# Testing nanobody replacements against a BTB domain

The target is a BTB domain-containing protein from Euteleostomi, and the sequence shown may be one domain of it. BTB domains are well known as protein-protein interaction modules.

Target sequence: MSGESVVSSAVPAAATRTTSFKGASPSSKYVKLNIGGALYYTTMQTLTKQDTMLKAMFSGRMEVLTDSEGWILIDRCGKHFGTILNYLRDGAVPLPESRREIEELLAEAKYYLVQGLVDECQAALQPNVAQAGPGRVFLHLSW

The binder is a nanobody, a single antibody domain that usually reads its target through three loops, CDR1 to CDR3.

Starting nanobody: QVQLVESGGGLVQPGRSLRLSCAASGYTGDFLLMAWYRQAPGKQRELVASITIYGRTNYADSVKGRFTISRDNGKNTVYLQMNSLKPEDTAVYYCNVFPPDYWGQGTQVTVSS

In silico complex, binder last:
Amino acid sequence: MSGESVVSSAVPAAATRTTSFKGASPSSKYVKLNIGGALYYTTMQTLTKQDTMLKAMFSGRMEVLTDSEGWILIDRCGKHFGTILNYLRDGAVPLPESRREIEELLAEAKYYLVQGLVDECQAALQPNVAQAGPGRVFLHLSW
Amino acid sequence: QVQLVESGGGLVQPGRSLRLSCAASGYTGDFLLMAWYRQAPGKQRELVASITIYGRTNYADSVKGRFTISRDNGKNTVYLQMNSLKPEDTAVYYCNVFPPDYWGQGTQVTVSS
Repeated sequence: MSGESVVSSAVPAAATRTTSFKGASPSSKYVKLNIGGALYYTTMQTLTKQDTMLKAMFSGRMEVLTDSEGWILIDRCGKHFGTILNYLRDGAVPLPESRREIEELLAEAKYYLVQGLVDECQAALQPNVAQAGPGRVFLHLSW
Repeated sequence: QVQLVESGGGLVQPGRSLRLSCAASGYTGDFLLMAWYRQAPGKQRELVASITIYGRTNYADSVKGRFTISRDNGKNTVYLQMNSLKPEDTAVYYCNVFPPDYWGQGTQVTVSS
């Protein structure tokens, strides 16, 4: 059928500085993010709500990679990015059940400098310590 | 209260090296992100290099392969090793930490041919 390839116009606008997305208009507009092929929509309010790498990226401190269609490109696996966004929104999120998935989420939380989530993932990966009723002090994972 | 003290700037000939340091005092936690910015006369301030608490680094294209950022988490200190300096590297270099944003007063680097 069409042999017309959209030539890898995925060449990012690497020299483009992010001083404004979509013309300074208010936080009611969605920002489009492509995280390793996983597509996400969110607001600037969400992205800058906590002091994370995302706030640093979208507050003009760092360059962001944008394609010609306005997608912000982040070369990371997008599997857990929805969880990252919900943590920014709510300040909490259920952790995955498996140790492997918690380690994957931890790697992404470290990448985006979502320190509260890093702390939660690390606590969940710690060896077990007795969990007391009133005064529960520790939550651990066995090796 | 929190003070960022930069050192290591100066006047050097092209091709030489300098090492900048910036130590934070009056702060008991760890900064998640430490960075060096620079501003040349008549230009906007630009990111030179950054390093996260987990060791991930990022560099401006103009300095890749010549500059190396590092940090000592035990001392809340960030370094910039600047090799193969060019006249285009002439600027005031600012230390920055985040969060929250604190900035040093800047140290002059002049590369004079």

Residues are numbered sequentially along each chain shown, not by an antibody scheme. Every structure here is a computed model, and every binding verdict is a prediction from such models, not a measurement.

The target's site has two neighboring parts. One runs from D51 and T52 through M53, K55 and A56 to S59, R61 and M62. The other holds K110, Y111, L113, Q115 and V118, with R76 nearby. Greasy side chains thus sit among charged ones. In the starting model, the binder's CDR1 residue L32 packs against target L113 and Q115. CDR2 supplies Y54, which contacts K110, L113 and Q115, and R56, which lies against Y111 but near the like-charged R76. In CDR3, F98 packs on D51 and K55, while D101 forms a salt bridge with R61.

## N96D + F98Y

By the model's reckoning, the N96D + F98Y variant is a stronger binder than the starting design. Both replacements are in CDR3. N96 has no steady target contact, whereas D96 forms a salt bridge with target R61. F98 packs on D51 and K55; Y98 packs on D51, T52 and A56 and hydrogen-bonds to the backbone of T52. Added charge pairing and polarity probably help, but the two shares can't be separated. D96 and Y98 enter the baseline.

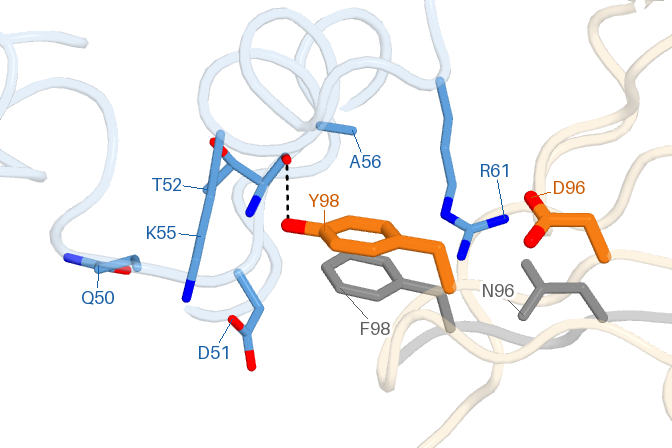
N96D and F98Y in close-up, with the old side chains gray, the new ones orange and target residues blue, including D51, T52 and R61. Throughout, dashed lines are the polar contacts of just the one model drawn; the text goes by what most predictions agree on, which may be fewer bonds.

## L33G + I53V

Binding verdict, L33G + I53V in the binder: predicted to be much worse. In the baseline, CDR1 L33 packs on target M53, and CDR2 I53 only grazes L113. The variant gives no reliably placed complex, so there are no new contacts to interpret. Glycine removes the whole side chain at 33, which may matter more than the small trim at 53, but the pair doesn't settle it. The baseline stands.

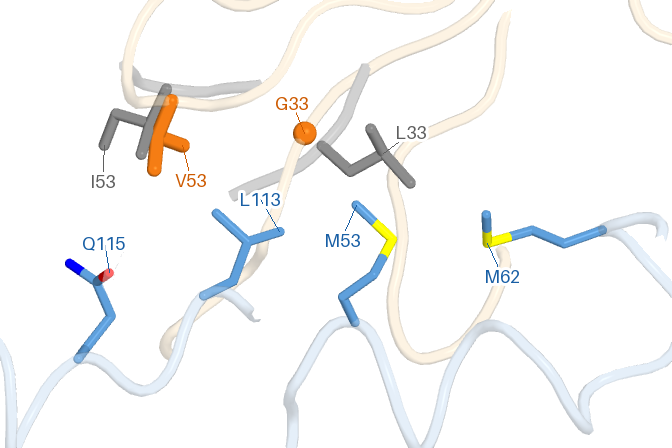
L33G and I53V, with the variant laid onto the earlier design's pose, near target M53, M62, L113 and Q115.

## D96E + Y98F

What the D96E + Y98F variant does to binding, relative to the baseline, is reduce it, according to the prediction. E96 keeps the salt bridge to target R61. F98 still packs on D51 and now touches K55 and R61, but it loses T52, including the hydrogen bond to that residue's backbone. Phenylalanine has no hydroxyl, a likely part of the cost, though the longer acid at 96 may contribute. Neither replacement is kept.

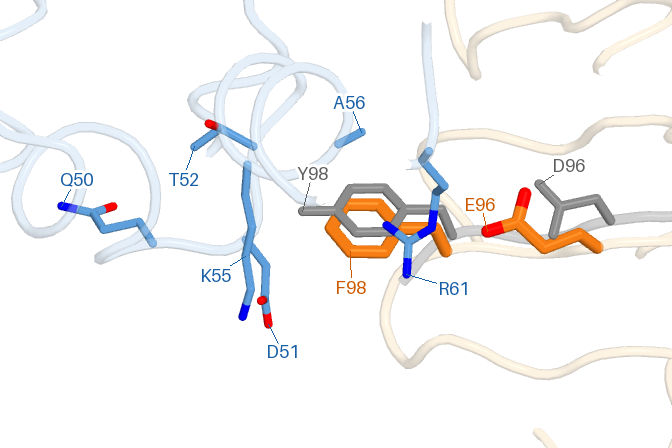
D96E and Y98F in close-up, with target D51, T52, K55, A56 and R61 among the residues drawn.

## D96T

The D96T variant is predicted to bind about as well as the baseline. In CDR3, D96's salt bridge to target R61 gives way to a hydrogen bond from T96 to the same arginine, and neighboring D101 loses its packing on R61. A polar partner for R61 may therefore be enough here, even without a charge. With no predicted gain, D96 stays.

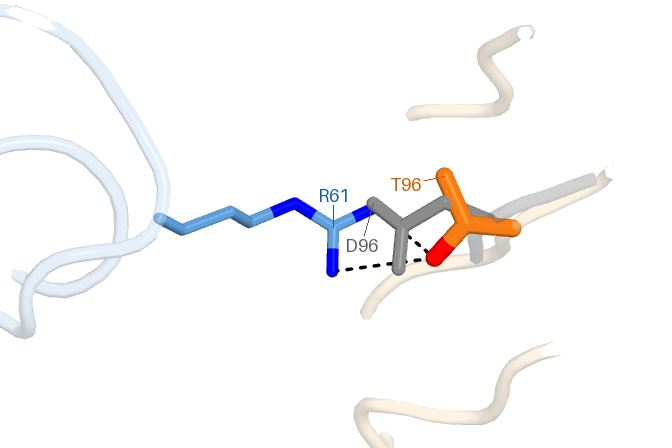
D96T in close-up beside target R61.

## D101W

Of the two, the baseline and the D101W variant, the better predicted binder is the variant. D101, late in CDR3, packs on target R61 and pairs with its charge. W101 gives up that salt bridge but packs on A56, S59, R61 and M62, and hydrogen-bonds to S59. The broad aromatic surface plausibly repays the lost charge pair, especially as D96 still engages R61. W101 joins the baseline.

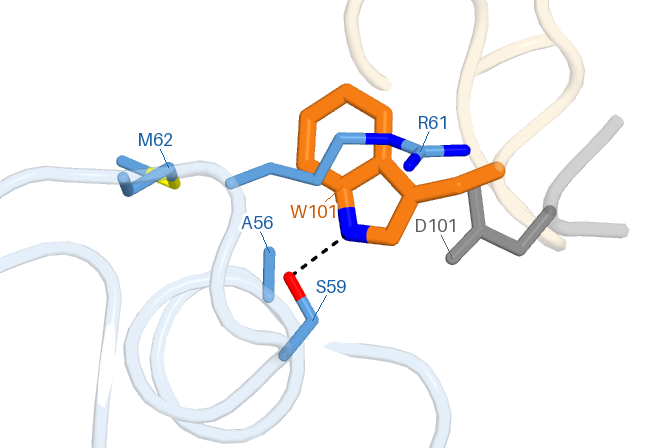
D101W in close-up, with target A56, S59, R61 and M62.

## D96G

The D96G variant's predicted affinity for the target decreases. D96 packs on R61 and forms a salt bridge with it; G96 has no steady target contact. With no side chain, glycine can't offer the arginine a charged or polar partner, which probably explains some of the loss. The modelled pose also differs, so the change isn't purely local. D96 remains.

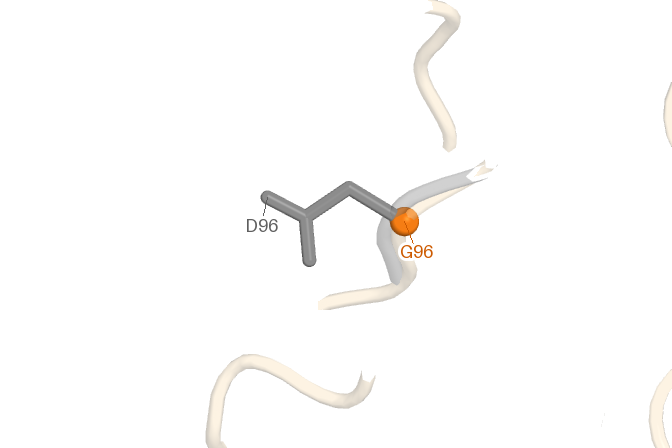
D96G, with the old binder laid onto the new pose and no target residue close enough to be drawn.

## Y98M + W101Q

By the model's reckoning, the Y98M + W101Q variant is a far weaker binder than the baseline. Y98 holds D51, T52 and A56, while W101 covers A56, S59, R61 and M62. Replacing both CDR3 aromatics leaves the model without a trustworthy placement on the target. Losing two aromatic side chains at once is a plausible cause, but the result can't be divided between them. The baseline keeps both.

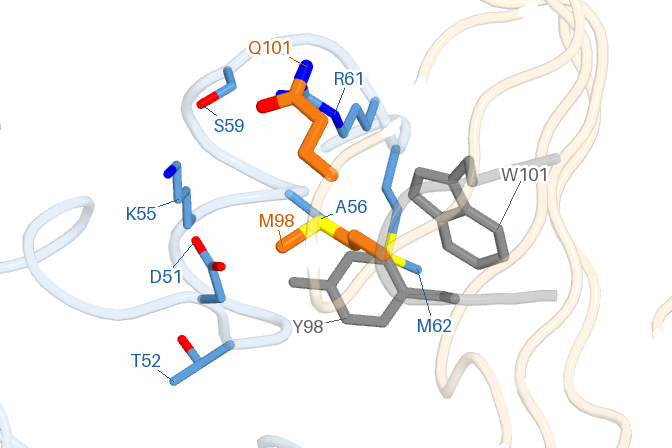
Y98M and W101Q in close-up, among target residues including D51, T52, S59 and R61.

## Y98H

Binding verdict, Y98H in the binder: much worse, as predicted. This time position 98 changes alone. Y98 packs on D51, T52 and A56 and hydrogen-bonds to the backbone of T52. H98 reaches only D51, packing on it and hydrogen-bonding to its backbone. Elsewhere, R56 loses its hydrogen bond to the backbone of Y111 and moves near R76, and W101 loses its hydrogen bond to S59. Histidine's smaller side chain probably covers too little. Y98 stays.

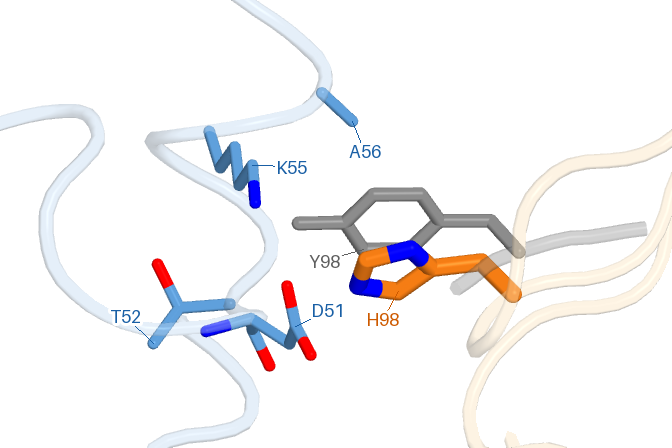
Y98H in close-up, with target D51, T52, K55 and A56.

## W101Y

What the W101Y variant does to predicted binding, relative to the baseline, is essentially nothing. Y101 still packs on target A56, S59 and R61 and keeps the hydrogen bond to S59; only the contact with M62 goes. Either large aromatic with a polar group seems to suit this spot in CDR3. The baseline retains W101.

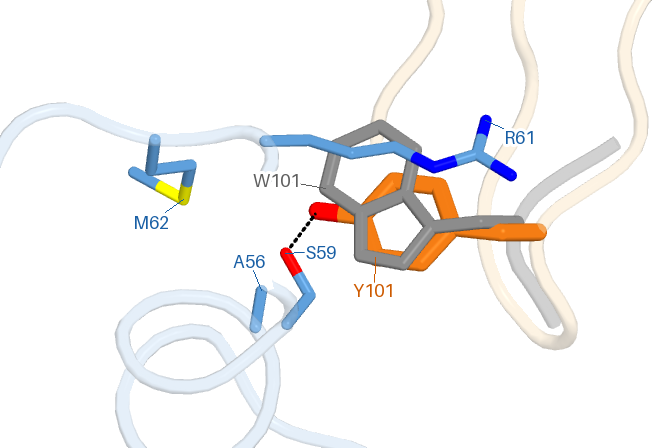
W101Y in close-up, with target A56, S59, R61 and M62.

## L32K + T52I

The L32K + T52I variant is predicted to show weaker binding than the baseline. In CDR1, K32 still packs on target L113 and gains hydrogen bonds to the backbones of D51 and L113, but loses Q115. In CDR2, I52 keeps T52's packing on L113. Y37 also loses its hydrogen bond to the backbone of R61, and Y54 its packing on Q115. A lysine charge beside greasy L113 may be unfavorable, but the pair hides which replacement matters. Neither is adopted.

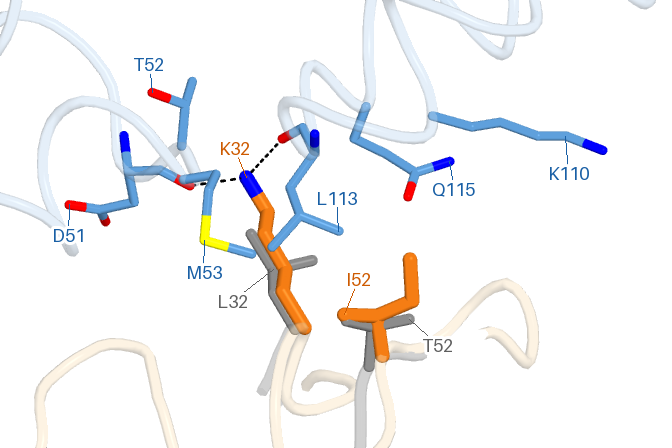
L32K and T52I in close-up, with target residues including D51, L113 and Q115.

## L33V + Y98S

Of the two, the baseline and the L33V + Y98S variant, the better predicted binder is the baseline, by a wide margin. L33 makes only slight contact with target M53 and M62, while Y98 is well engaged with D51, T52 and A56. The variant has no dependable bound model. Serine removes the aromatic ring at 98, a likely problem, but valine's effect at 33 remains unresolved. The baseline is unchanged.

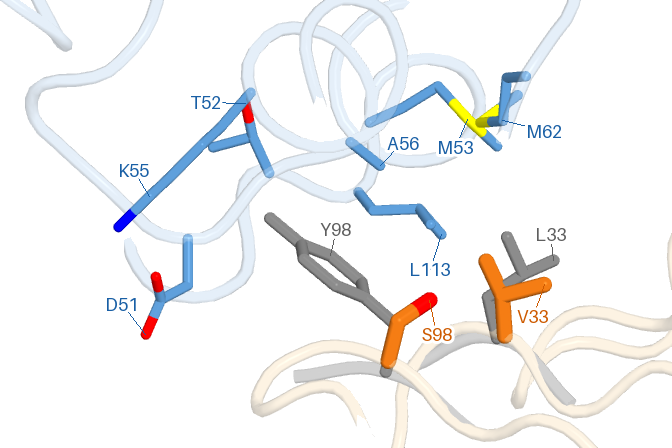
L33V and Y98S, with the variant laid onto the earlier design's pose, near target residues including D51, T52, M53 and M62.

## T52L + R56W

The T52L + R56W variant's predicted affinity for the target decreases sharply. Both positions are in CDR2: T52 packs on L113, and R56 packs on Y111 and hydrogen-bonds to its backbone. With leucine and tryptophan there, the model can't settle on a binding arrangement. Two bulkier, greasier side chains may fit poorly, but no contacts survive to test that idea. T52 and R56 remain.

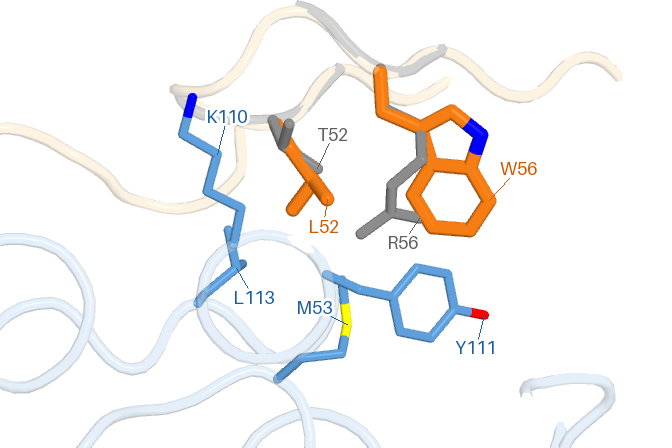
T52L and R56W, with the variant laid onto the earlier design's pose, near target M53, K110, Y111 and L113.

## Y54A

By the model's reckoning, the Y54A variant is a far weaker binder than the baseline. CDR2 residue Y54 packs on target K110, L113, Q115 and V118 and hydrogen-bonds to Q115; A54 has no steady contact. The pose shifts, bringing L33 onto R61 and M62 and L47 onto R61, while L32 loses Q115, Y37 the backbone of R61, and T52 L113. Alanine is probably too small to replace tyrosine's ring and hydroxyl. Y54 stays.

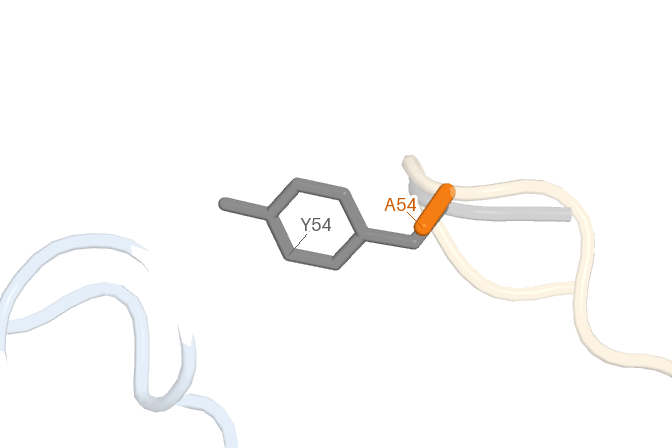
Y54A, with the old binder laid onto the new pose and no target residue close enough to be drawn.

## R56M + Y98H

Binding verdict, R56M + Y98H in the binder: much worse, by prediction. M56 packs on target K110 and Y111 but lacks R56's hydrogen bond to the backbone of Y111. H98 packs only on D51. Y54 also loses its packing on Q115, and W101 its contacts with S59. Y98H alone already carries a large predicted penalty, so R56M's share is unclear. The baseline holds.

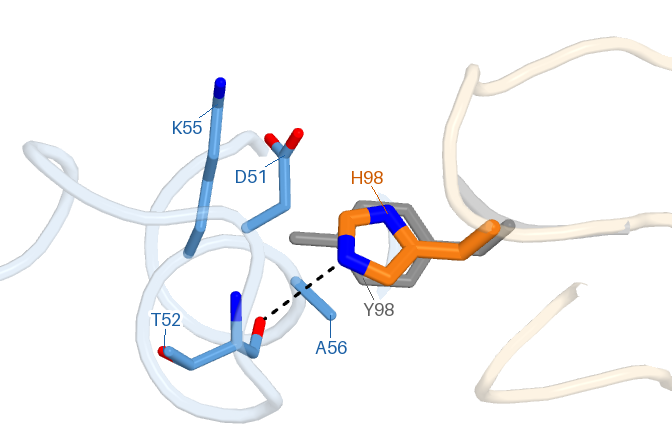
Y98H from this pair in close-up, with target D51, T52, K55 and A56.

## D30T + L33I

What the D30T + L33I variant does to binding, relative to the baseline, is improve it, the model predicts. Both replacements are in CDR1. Position 30 has no steady target contact before or after. L33 barely meets M53 and M62, whereas I33 packs on M53 and L113. Better greasy contact is a reasonable explanation, but T30 could have an indirect effect. R56 loses its hydrogen bond to the backbone of Y111 and sits near like-charged R76, so not every change looks favorable. T30 and I33 enter the baseline.

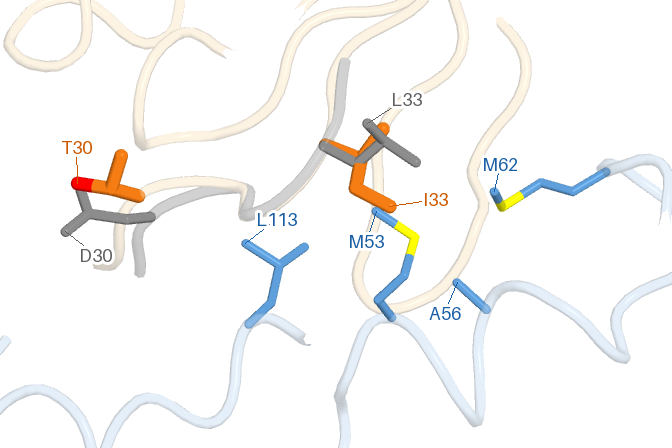
D30T and L33I in close-up, with target M53, A56, M62 and L113.

## L32N + Y98F

The L32N + Y98F variant is expected to show weaker binding than the baseline, going by the model. N32 still packs on target L113 and has hydrogen bonds to Q115 and the backbone of D51. F98 packs on D51, K55 and A56 but loses T52 and the hydrogen bond to its backbone. The missing tyrosine hydroxyl may again be costly, though asparagine's smaller greasy surface could also contribute. L32 and Y98 stay.

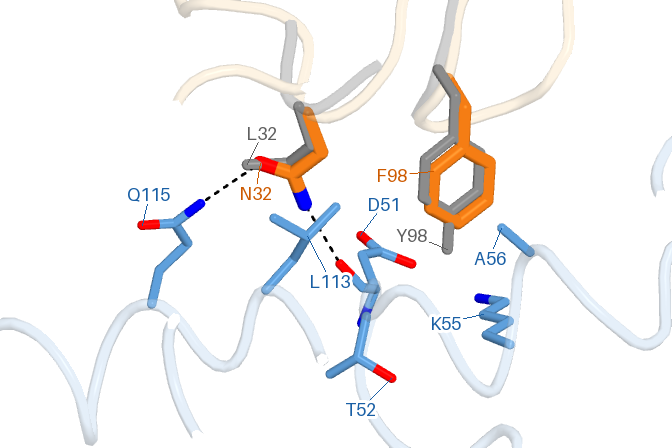
L32N and Y98F in close-up, with target residues including D51, T52, L113 and Q115.

## Y54A + R56P

Of the two, the baseline and the Y54A + R56P variant, the better predicted binder is clearly the baseline. Y54 spans K110, L113, Q115 and V118, and R56 packs on Y111. With both replaced, no binding pose can be trusted. Y54A alone was already heavily penalized, so proline's own effect stays unknown. Neither replacement is carried forward.

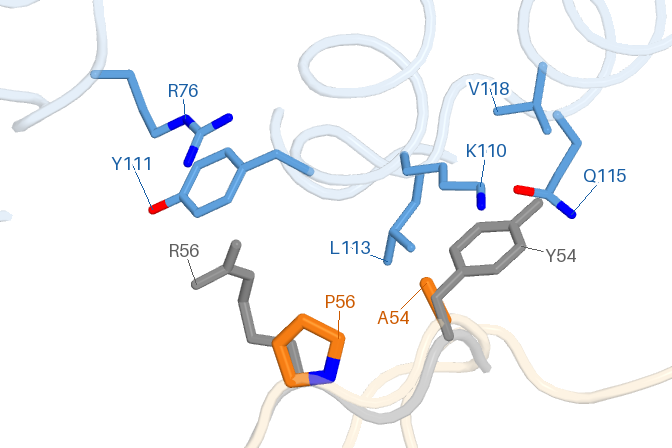
Y54A and R56P, with the variant laid onto the earlier design's pose, near target residues including R76, Y111, L113 and Q115.

## The final design

The overall best is the baseline set by D30T + L33I, which also carries N96D, F98Y and D101W. It is predicted to bind far better than the starting nanobody, with a confidently modelled interface.

Final nanobody: QVQLVESGGGLVQPGRSLRLSCAASGYTGTFLIMAWYRQAPGKQRELVASITIYGRTNYADSVKGRFTISRDNGKNTVYLQMNSLKPEDTAVYYCDVYPPWYWGQGTQVTVSS

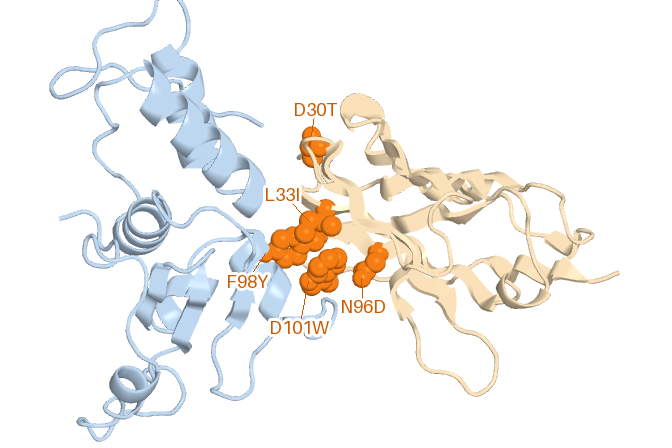
The whole final complex, with the target pale blue, the binder pale orange and the side chains that differ from the start shown as orange spheres.

## What this target wants from a binder

The predictions favor a tyrosine at binder position 98, where it can pack along D51, T52 and A56 and hydrogen-bond to the backbone of T52. Histidine there is predicted to do far worse even as a lone replacement. Phenylalanine, methionine and serine appear only in losing pairs, so the case against them is weaker. Position 54 also favors tyrosine, facing K110, L113, Q115 and V118; alanine there is best avoided.

Position 101 favors a large aromatic, with tryptophan and tyrosine predicted to be about equivalent against A56, S59 and R61. Position 96 should offer R61 a polar or acidic partner: aspartate and threonine look similar, while glycine does worse.

In CDR1, greasy side chains seem to suit the area around M53 and L113. Isoleucine at 33 and leucine at 32 are the favored choices, though every test of these positions came in a pair. The evidence at 52 and 56 is also tangled: threonine and arginine remain, but R56 near R76 is not clearly ideal. The safest lesson from these predictions is to protect the aromatic contacts at 54, 98 and 101, keep a partner for R61, and test CDR1 and CDR2 changes singly.